Designing a minibinder against the Soj ATPase

A tryptophan stands out on a helical face of Soj, a chromosome-partitioning ATPase from Myxococcota, with greasy and charged side chains nearby. Here a helical binder of 67 residues is mutated against that face. All structures and binding outcomes come from computer models, and none is measured.

Target sequence: MLLALAGLKGGTGRTTLAVALAAEARARGRRTLLVDLDPRGDAHAWSLSANSQAPTTLRLPGASPGQAERIRGLAFGHDLTVIDTPSDPEVLAVVAEIAELTLVPCRPSPMDAWAAVDTVETCLRGRGALNFRMQVAVVPNAVELRSTIGAALPNDLRALGLPVLECAVARRVAHQEAMAHGSTASLDAPASAAARDINELLDAIEALQARYGDMRHLHH

Starting binder: MKLLERIIARRSPVMERLIRAADRASRAGDRDALREVREQVRSDSELSDEQREVALTFIDMFFRRLS

In silico complex, binder last:
């Protein structure tokens, strides 16, 4: 499966979720590839710190011609490829040609929601005729469980016409603390609430992957 | 293409101006300014009914940020 984390606004949690999902999939015994397309290379830097706990990680910044086919070729032989993207419409267009599922993290902020509308539109426009079956879903991220705006976020996003996952990732210090020392919340504390959020998200991704396969067999 | 039709295009300068004005009002804690933007959204003749509905959804989110 080719999975992308996308967003046209910085700080929405793409790299944190990409790393957490790739690490958890590897811990489940999946052949996992992490592709870092961001010029800053934060996911790749994390992999160097995580060492033996990291999935195979490649740094491939930019949107050069042939990049989509290059990524597709590198993904061959992996059960999951997770692509971390920068806030760059040209890179997002490359990823939209090949991703099977694109996730758009959205924090409980109106300007994150505004950017999510723009991101989803860009993904759907970029997939074209060759990848028209690509699914896009918004992930409520860094949700504060006790805030009014956090509690309303999934319904507000749906009212905007966005496809929203039924699960969310709560705002937890554990995600950033783990990233800072080359780990993930799931690797550090598998029984924690932070680990449960990532496991539920990965389960939802796998469920969407199964439906993607079924949709490819429905012709007429 | 129902999903795409429900999504505000980036090329709507009126929408972008109204949303950014609402963001500024909300960040400043200025509830009166945010009400003024809401009235501008309600009365704007360039917005379609769909654009107005979406803009009002964003205005509601900005009001929640003031809470």
């Amino acid at each position: 499966m080719l999975l992308a984390l996308a967003g046209l606004k910085g700080g929405t949690g793409r790299t944190t979720l990409a790393v957490a999902l790739a690490a958890e999939a590897r811990a489940r015994g999946r052949r996992t590839l992490l592709v870092d397309l961001d010029p800053r290379g934060d996911a790749h830097a994390w992999s160097l710190s995580a060492n033996s706990q990291a999935p195979t990680t490649l740094r491939l910044p930019g949107a050069s011609p042939g990049q989509a086919e290059r990524i597709r070729g590198l993904a061959f032989g992996h059960d999951l490829t997770v692509i971390d993207t920068p806030s760059d419409p040209e890179v997002l267009a490359v990823v939209a040609e090949i991703a099977e599922l694109t996730l758009v993290p959205c924090r409980p902020s109106p300007m994150d929601a505004w950017a999510a509308v723009d991101t989803v539109e860009t993904c759907l426009r970029g997939r074209g005729a060759l990848n028209f079956r690509m699914q896009v879903a918004v992930v409520p991220n860094a949700v504060e469980l006790r805030s009014t705006i956090g509690a309303a976020l999934p319904n507000d996003l749906r009212a905007l016409g966005l496809p929203v996952l039924e699960c969310a990732v709560a705002r937890r210090v554990a995600h950033q603390e783990a990233m800072a020392h080359g780990s993930t919340a799931s690797l550090d504390a598998p029984a924690s609430a932070a680990a449960r959020d990532i496991n539920e998200l990965l389960d939802a991704i796998e469920a969407l992957q199964a439906r993607y396969g079924d949709m490819r067999h429905l012709h007429h | 293409m129902k999903l795409l039709e429900r999504i505000i295009a980036r090329r709507s300068p009126v929408m972008e101006r109204l949303i950014r004005a609402a963001d500024r009002a909300s960040r400043a804690g200025d509830r009166d300014a945010l009400r003024e933007v809401r009235e501008q959204v309600r009365s704007d003749s360039e917005l379609s009914d769909e654009q107005r509905e979406v803009a009002l959804t964003f205005i509601d989110m900005f009001f929640r940020r003031l809470s």

Binder residues are spelled out, while target residues take three-letter names, such as Trp114. Each variant is built on the best design so far and compared with it, and its mutations are dropped unless stated otherwise.

What happens on changing glutamate 16 to alanine and isoleucine 19 to leucine? In the second helix, the glutamate grazes Trp114 and the isoleucine rests against it. Prediction: the variant ranks lower. Both replacements keep similar contacts, which leaves the decline unexplained.

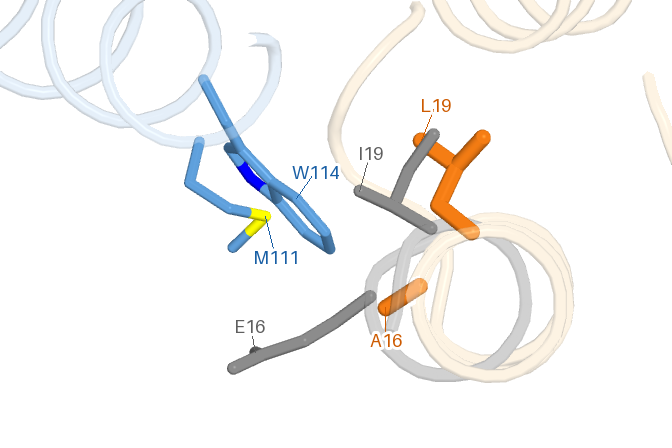
Isoleucine 19 to leucine and glutamate 16 to alanine near Met111 and Trp114, with old side chains gray, new ones orange and target residues blue. The close-ups each come from a single predicted structure, whose polar contacts are dashed; the text goes by what most predictions agree on, which may be fewer bonds.

How about isoleucine 19 to tyrosine with methionine 61 to isoleucine? Isoleucine 19 meets Trp114, while the methionine, in the fourth helix, lies against Pro110, Ala113 and Asp156. Prediction: the variant is a far poorer predicted binder. No reliable binding arrangement emerges. A bulky ring or a branched replacement for flexible methionine could spoil the fit.

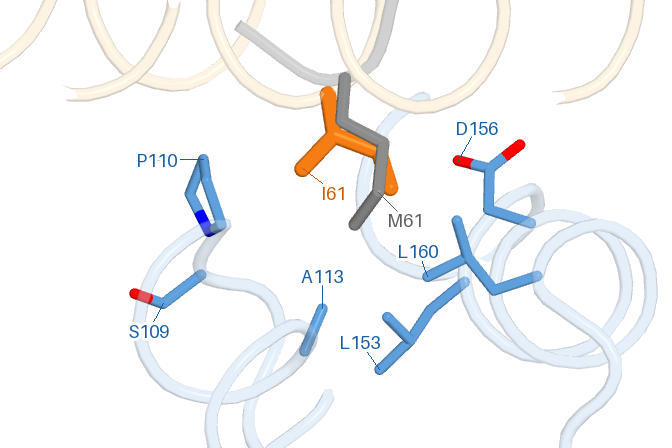
Methionine 61 to isoleucine near Pro110, Ala113 and Asp156.

What follows from arginine 11 to tyrosine and methionine 61 to glutamate? The arginine, in the first helix, sits near the similarly charged Arg125, and the methionine touches Pro110, Ala113 and Asp156. Prediction: predicted affinity falls sharply. The model again cannot place the binder confidently. A negative charge beside Asp156 is a plausible cause, though the tyrosine may contribute.

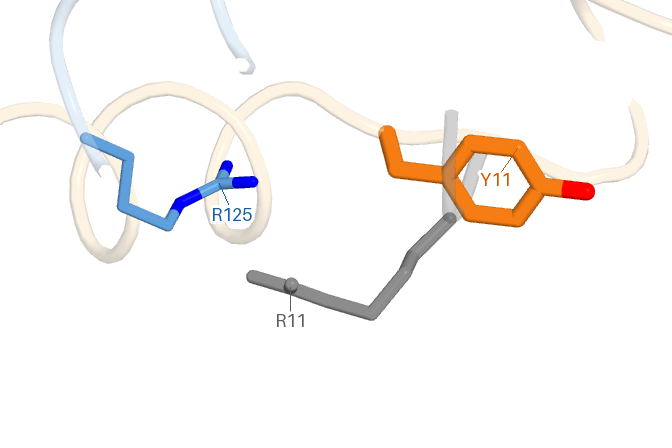
Arginine 11 to tyrosine near Arg125, with the variant laid onto the earlier design's pose.

What about isoleucine 7 to leucine and isoleucine 8 to arginine? In the first helix, the former contacts Val117 and Glu121, and the latter only brushes Glu121. Prediction: the variant outperforms the start in silico, and both mutations are kept. Leucine additionally reaches Val120, while arginine forms a salt bridge, a pairing of opposite charges, with Glu121. These gains probably outweigh the new arginine's closeness to Arg125.

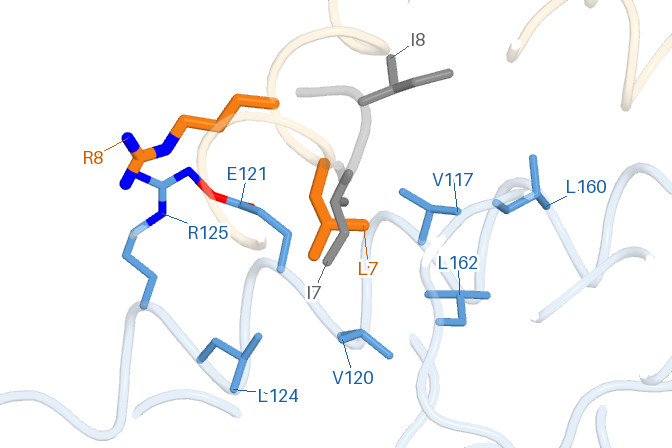
Isoleucine 7 to leucine and isoleucine 8 to arginine near Val117, Val120, Glu121 and Arg125.

How does the fourth helix take threonine 57 to arginine and phenylalanine 62 to tryptophan? The threonine touches Leu160, and the phenylalanine covers Pro110 and Met111. Prediction: the variant ranks much lower. Arginine meets Ala159 instead, tryptophan keeps the old partners, and arginine 64 loses Ala152. The larger side chains may shift the helix.

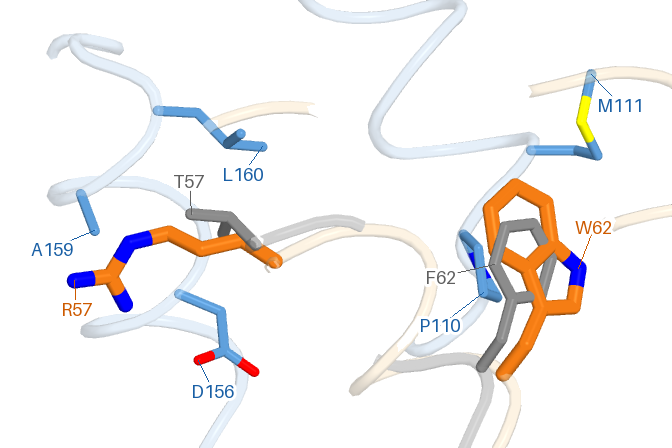
Threonine 57 to arginine and phenylalanine 62 to tryptophan near Pro110, Met111, Ala159 and Leu160.

What results from methionine 61 to phenylalanine and phenylalanine 62 to tyrosine? These neighbors share Pro110, with methionine also touching Ala113 and Asp156, and phenylalanine touching Met111. Prediction: predicted affinity is far lower. Position 61 trades Ala113 for Ile149, position 62 loses Met111, and arginine 8 leaves Glu121. Such scattered changes suggest that the binder has to reseat itself.

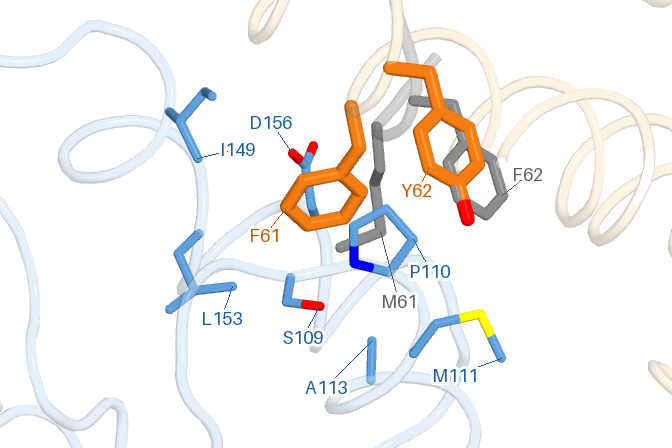
Methionine 61 to phenylalanine and phenylalanine 62 to tyrosine near Pro110, Met111, Ala113 and Ile149.

What if the mutations are isoleucine 19 to phenylalanine and phenylalanine 58 to methionine? The isoleucine now contacts Met111 and Trp114, while the fourth helix's phenylalanine sits among Ala113, Trp114 and Leu160. Prediction: the variant underperforms badly in silico. Position 19 keeps its partners, and methionine exchanges Ala113 for Pro110. Everything remains hydrophobic, so shape probably matters here.

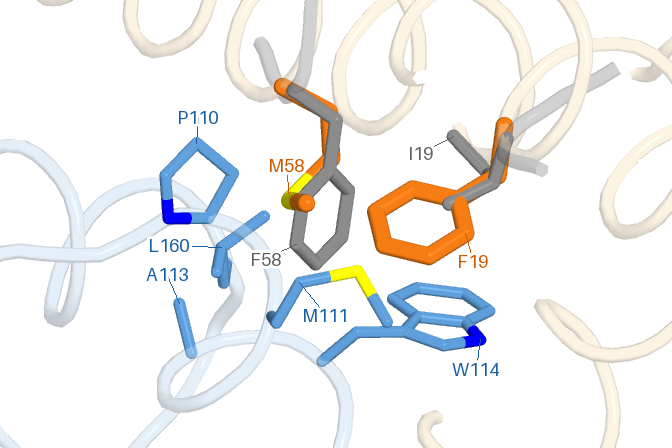
Phenylalanine 58 to methionine and isoleucine 19 to phenylalanine near Met111, Ala113, Trp114 and Leu160.

And isoleucine 19 to leucine with phenylalanine 58 to serine? Both original residues flank Trp114, the first also touching Met111 and the second Ala113 and Leu160. Prediction: predicted affinity falls steeply. Both replacements touch only Trp114, with serine hydrogen bonding to it. That bond seems a poor exchange for a ring's broad nonpolar contact, although leucine may share the cost.

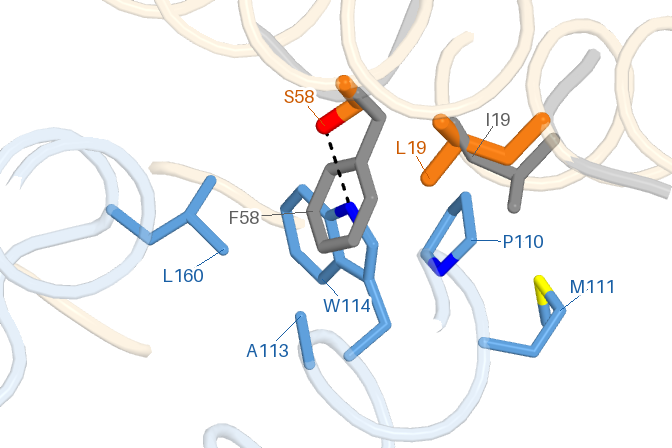
Phenylalanine 58 to serine and isoleucine 19 to leucine near Ala113, Trp114 and Leu160.

What comes of leucine 3 to aspartate and arginine 64 to isoleucine? Near opposite ends of the chain, leucine contacts Leu124, while arginine lies along Thr148, Ile149 and Ala152 and pairs with Asp156. Prediction: this is a much poorer predicted binder. Aspartate merely skims Gly161, and isoleucine retains only Thr148 and Ile149. Losing either the hydrophobic contact or the salt bridge could account for it.

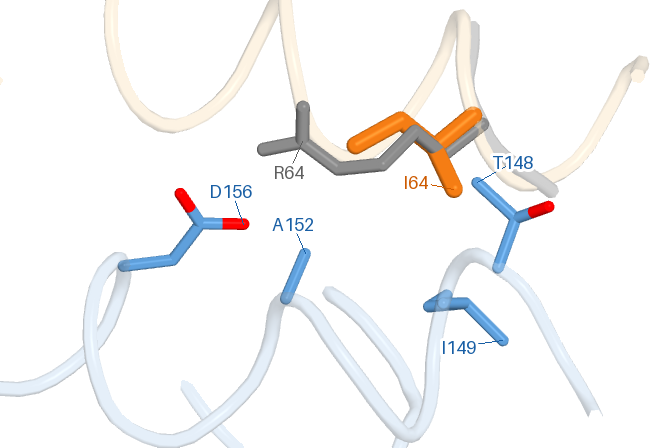
Arginine 64 to isoleucine near Thr148, Ile149, Ala152 and Asp156.

How do valine 54 to phenylalanine and threonine 57 to lysine fare? Both sit in the fourth helix by Leu160, which the valine hardly reaches. Prediction: the ranking is essentially unchanged, and the earlier design stays. Phenylalanine contacts Val117 and Leu160, while lysine keeps Leu160 and hydrogen bonds to the backbone of Ala159. Extra contacts need not bring a gain.

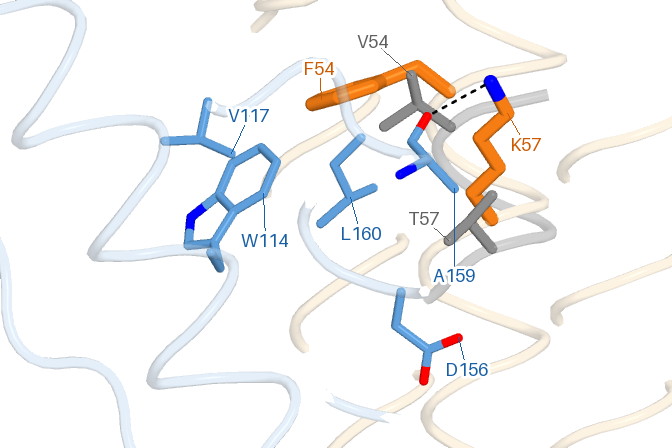
Threonine 57 to lysine and valine 54 to phenylalanine near Val117, Ala159 and Leu160.

What about leucine 4 to lysine and phenylalanine 62 to isoleucine? The leucine, in the first helix, touches Glu121 and Leu124, and the phenylalanine spans Pro110 and Met111. Prediction: the variant ranks far lower. Lysine keeps only Leu124, isoleucine keeps only Pro110, and arginine 8 loses its salt bridge. The smaller residue may cover its patch poorly, and lysine may be unwelcome near Arg125.

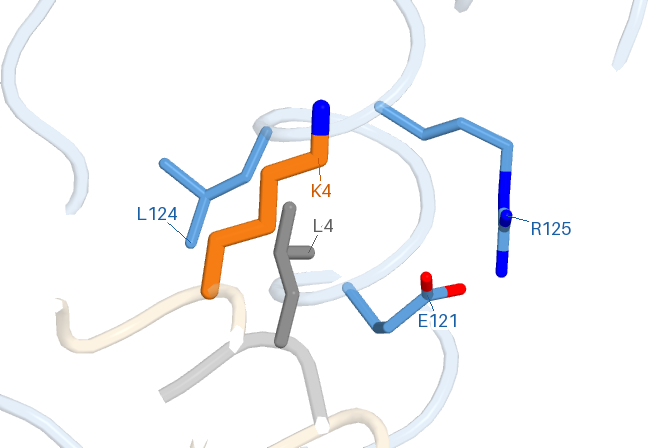
Leucine 4 to lysine near Glu121, Leu124 and Arg125.

What happens with arginine 64 to asparagine and arginine 65 to tyrosine? At the fourth helix's end, the first bridges to Asp156 and touches Thr148, Ile149 and Ala152, while the second meets Pro110. Prediction: predicted affinity is lower. Asparagine just brushes Ile149, whereas tyrosine spreads over Pro108, Ser109, Pro110 and Ile149 and hydrogen bonds to Asp156. This apparently fails to replace the long, charged arginine 64.

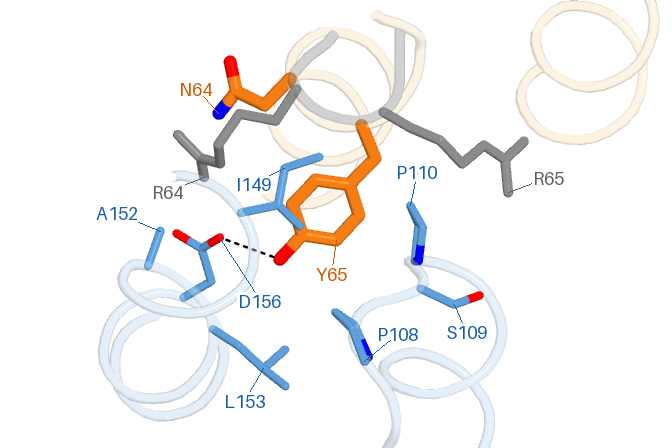
Arginine 65 to tyrosine and arginine 64 to asparagine near Pro110, Ile149 and Asp156.

What do leucine 4 to glutamate and aspartate 60 to lysine do? The leucine contacts Glu121 and Leu124, while the aspartate, in the fourth helix, has no lasting target partner. Prediction: predicted affinity rises, and both mutations carry forward. Glutamate preserves the contacts and adds a salt bridge to Arg127, and leucine 7 gains Leu162. Charge matching may explain this, though lysine, still without a partner, could help indirectly.

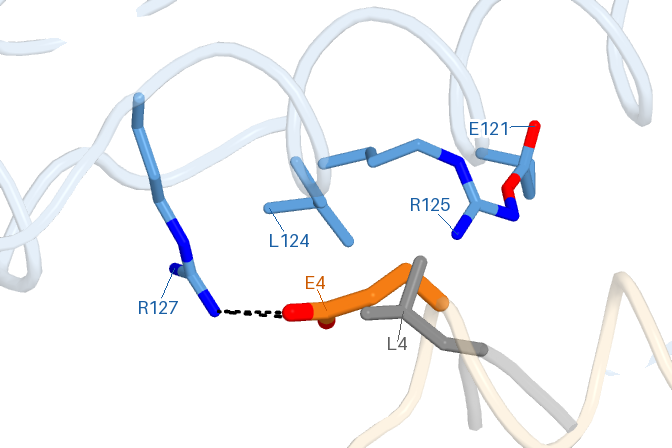
Leucine 4 to glutamate near Glu121, Leu124, Arg125 and Arg127.

How about leucine 3 to methionine and serine 43 to alanine? The leucine now rests on Leu124 and Pro163, and the serine, in the third helix, makes no consistent target contact. Prediction: the variant underperforms in silico. Methionine adds Gly161 and alanine stays out of contact, but glutamate 4 loses Glu121 and Leu124, and leucine 7 loses Leu162. The first helix may be slightly displaced.

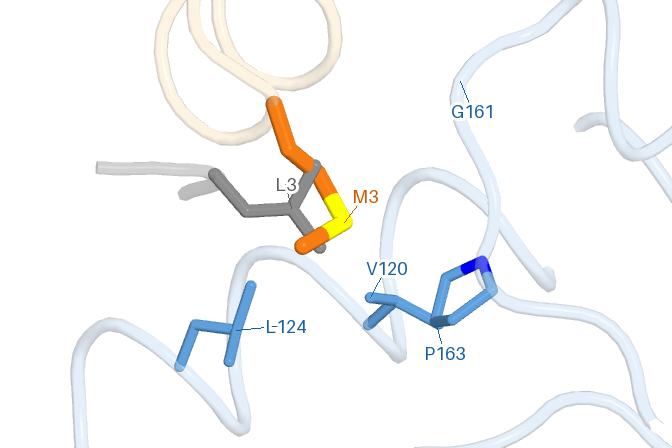
Leucine 3 to methionine near Leu124, Gly161 and Pro163.

What follows from arginine 11 to tyrosine and valine 54 to glutamate? By now the arginine lies on Trp114 and pairs with Asp118, while the valine grazes Leu160. Prediction: it is a poorer predicted binder. Tyrosine keeps only Trp114, and glutamate presses against Leu160. Both the lost salt bridge and a charge beside leucine are plausible costs.

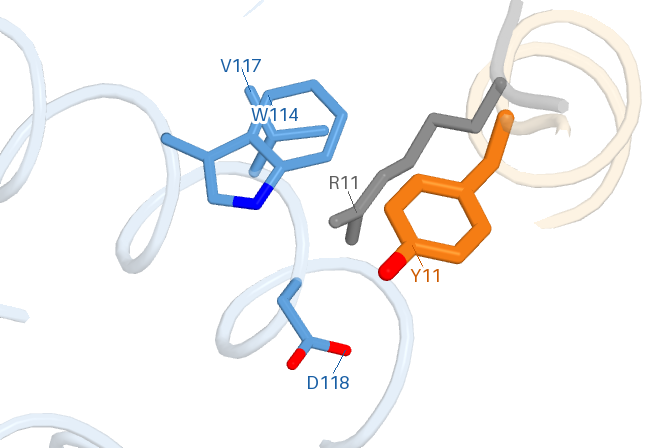
Arginine 11 to tyrosine near Trp114, Val117 and Asp118.

What results from arginine 10 to alanine and arginine 65 to glutamate? The former, in the first helix, hydrogen bonds to the backbone of Leu160, and the latter touches Pro110. Prediction: the variant ranks higher, and both mutations are kept. Alanine lightly touches Trp114 and Val117, glutamate stays on Pro110, and arginine 11 gains Val117. Alanine may make room for its neighbor, but the contacts offer no clear explanation.

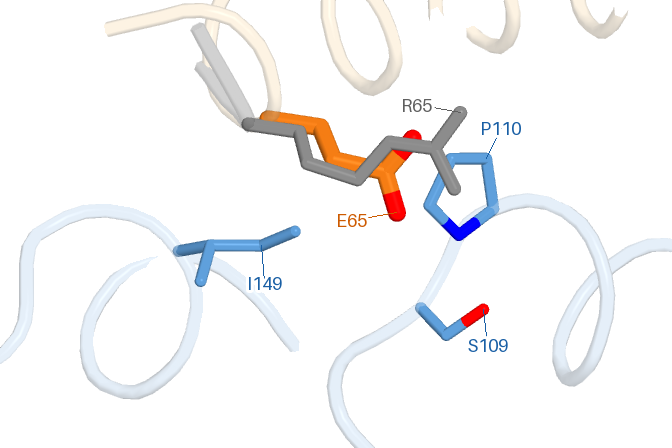
Arginine 65 to glutamate near Ser109, Pro110 and Ile149.

This design is the best overall and ranks far above the start, with a confidently modelled interface. It carries leucine 7, arginine 8, glutamate 4, lysine 60, alanine 10 and glutamate 65.

Final binder: MKLEERLRAARSPVMERLIRAADRASRAGDRDALREVREQVRSDSELSDEQREVALTFIKMFFRELS

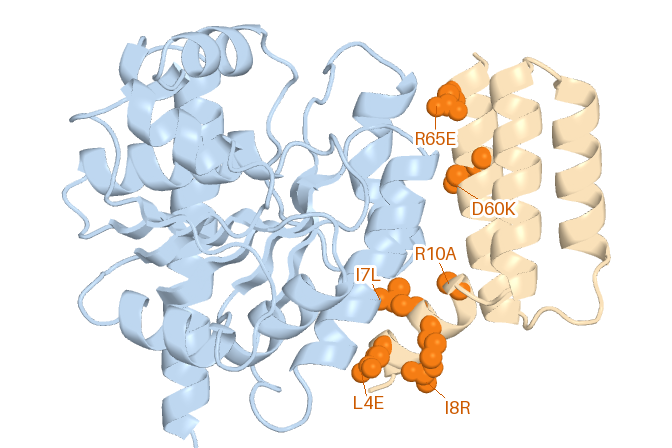
The whole final complex, with the target pale blue, the binder pale orange and side chains that differ from the start as orange spheres.

Because mutations come in pairs, advice about single positions is inference. The predictions favor a closely fitted hydrophobic center: phenylalanine 58 against Ala113, Trp114 and Leu160, methionine 61 against Pro110 and Ala113, phenylalanine 62 over Pro110 and Met111, and isoleucine 19 on Trp114. Leucines 3 and 7 extend this surface toward Val120, Leu124, Leu162 and Pro163.

Around that center, they favor long positive side chains, with arginine 11 pairing with Asp118 and arginine 64 with Asp156. Arginine 8 and glutamate 4 also belong to the favored design, although their salt bridges are absent from its final model. A small residue is accepted at 10 and an acidic one at 65, while 54 and 57 show some latitude. The predictions argue against resizing or reshaping the central residues, putting acids at 3 or 61, and giving up arginine 11 or 64.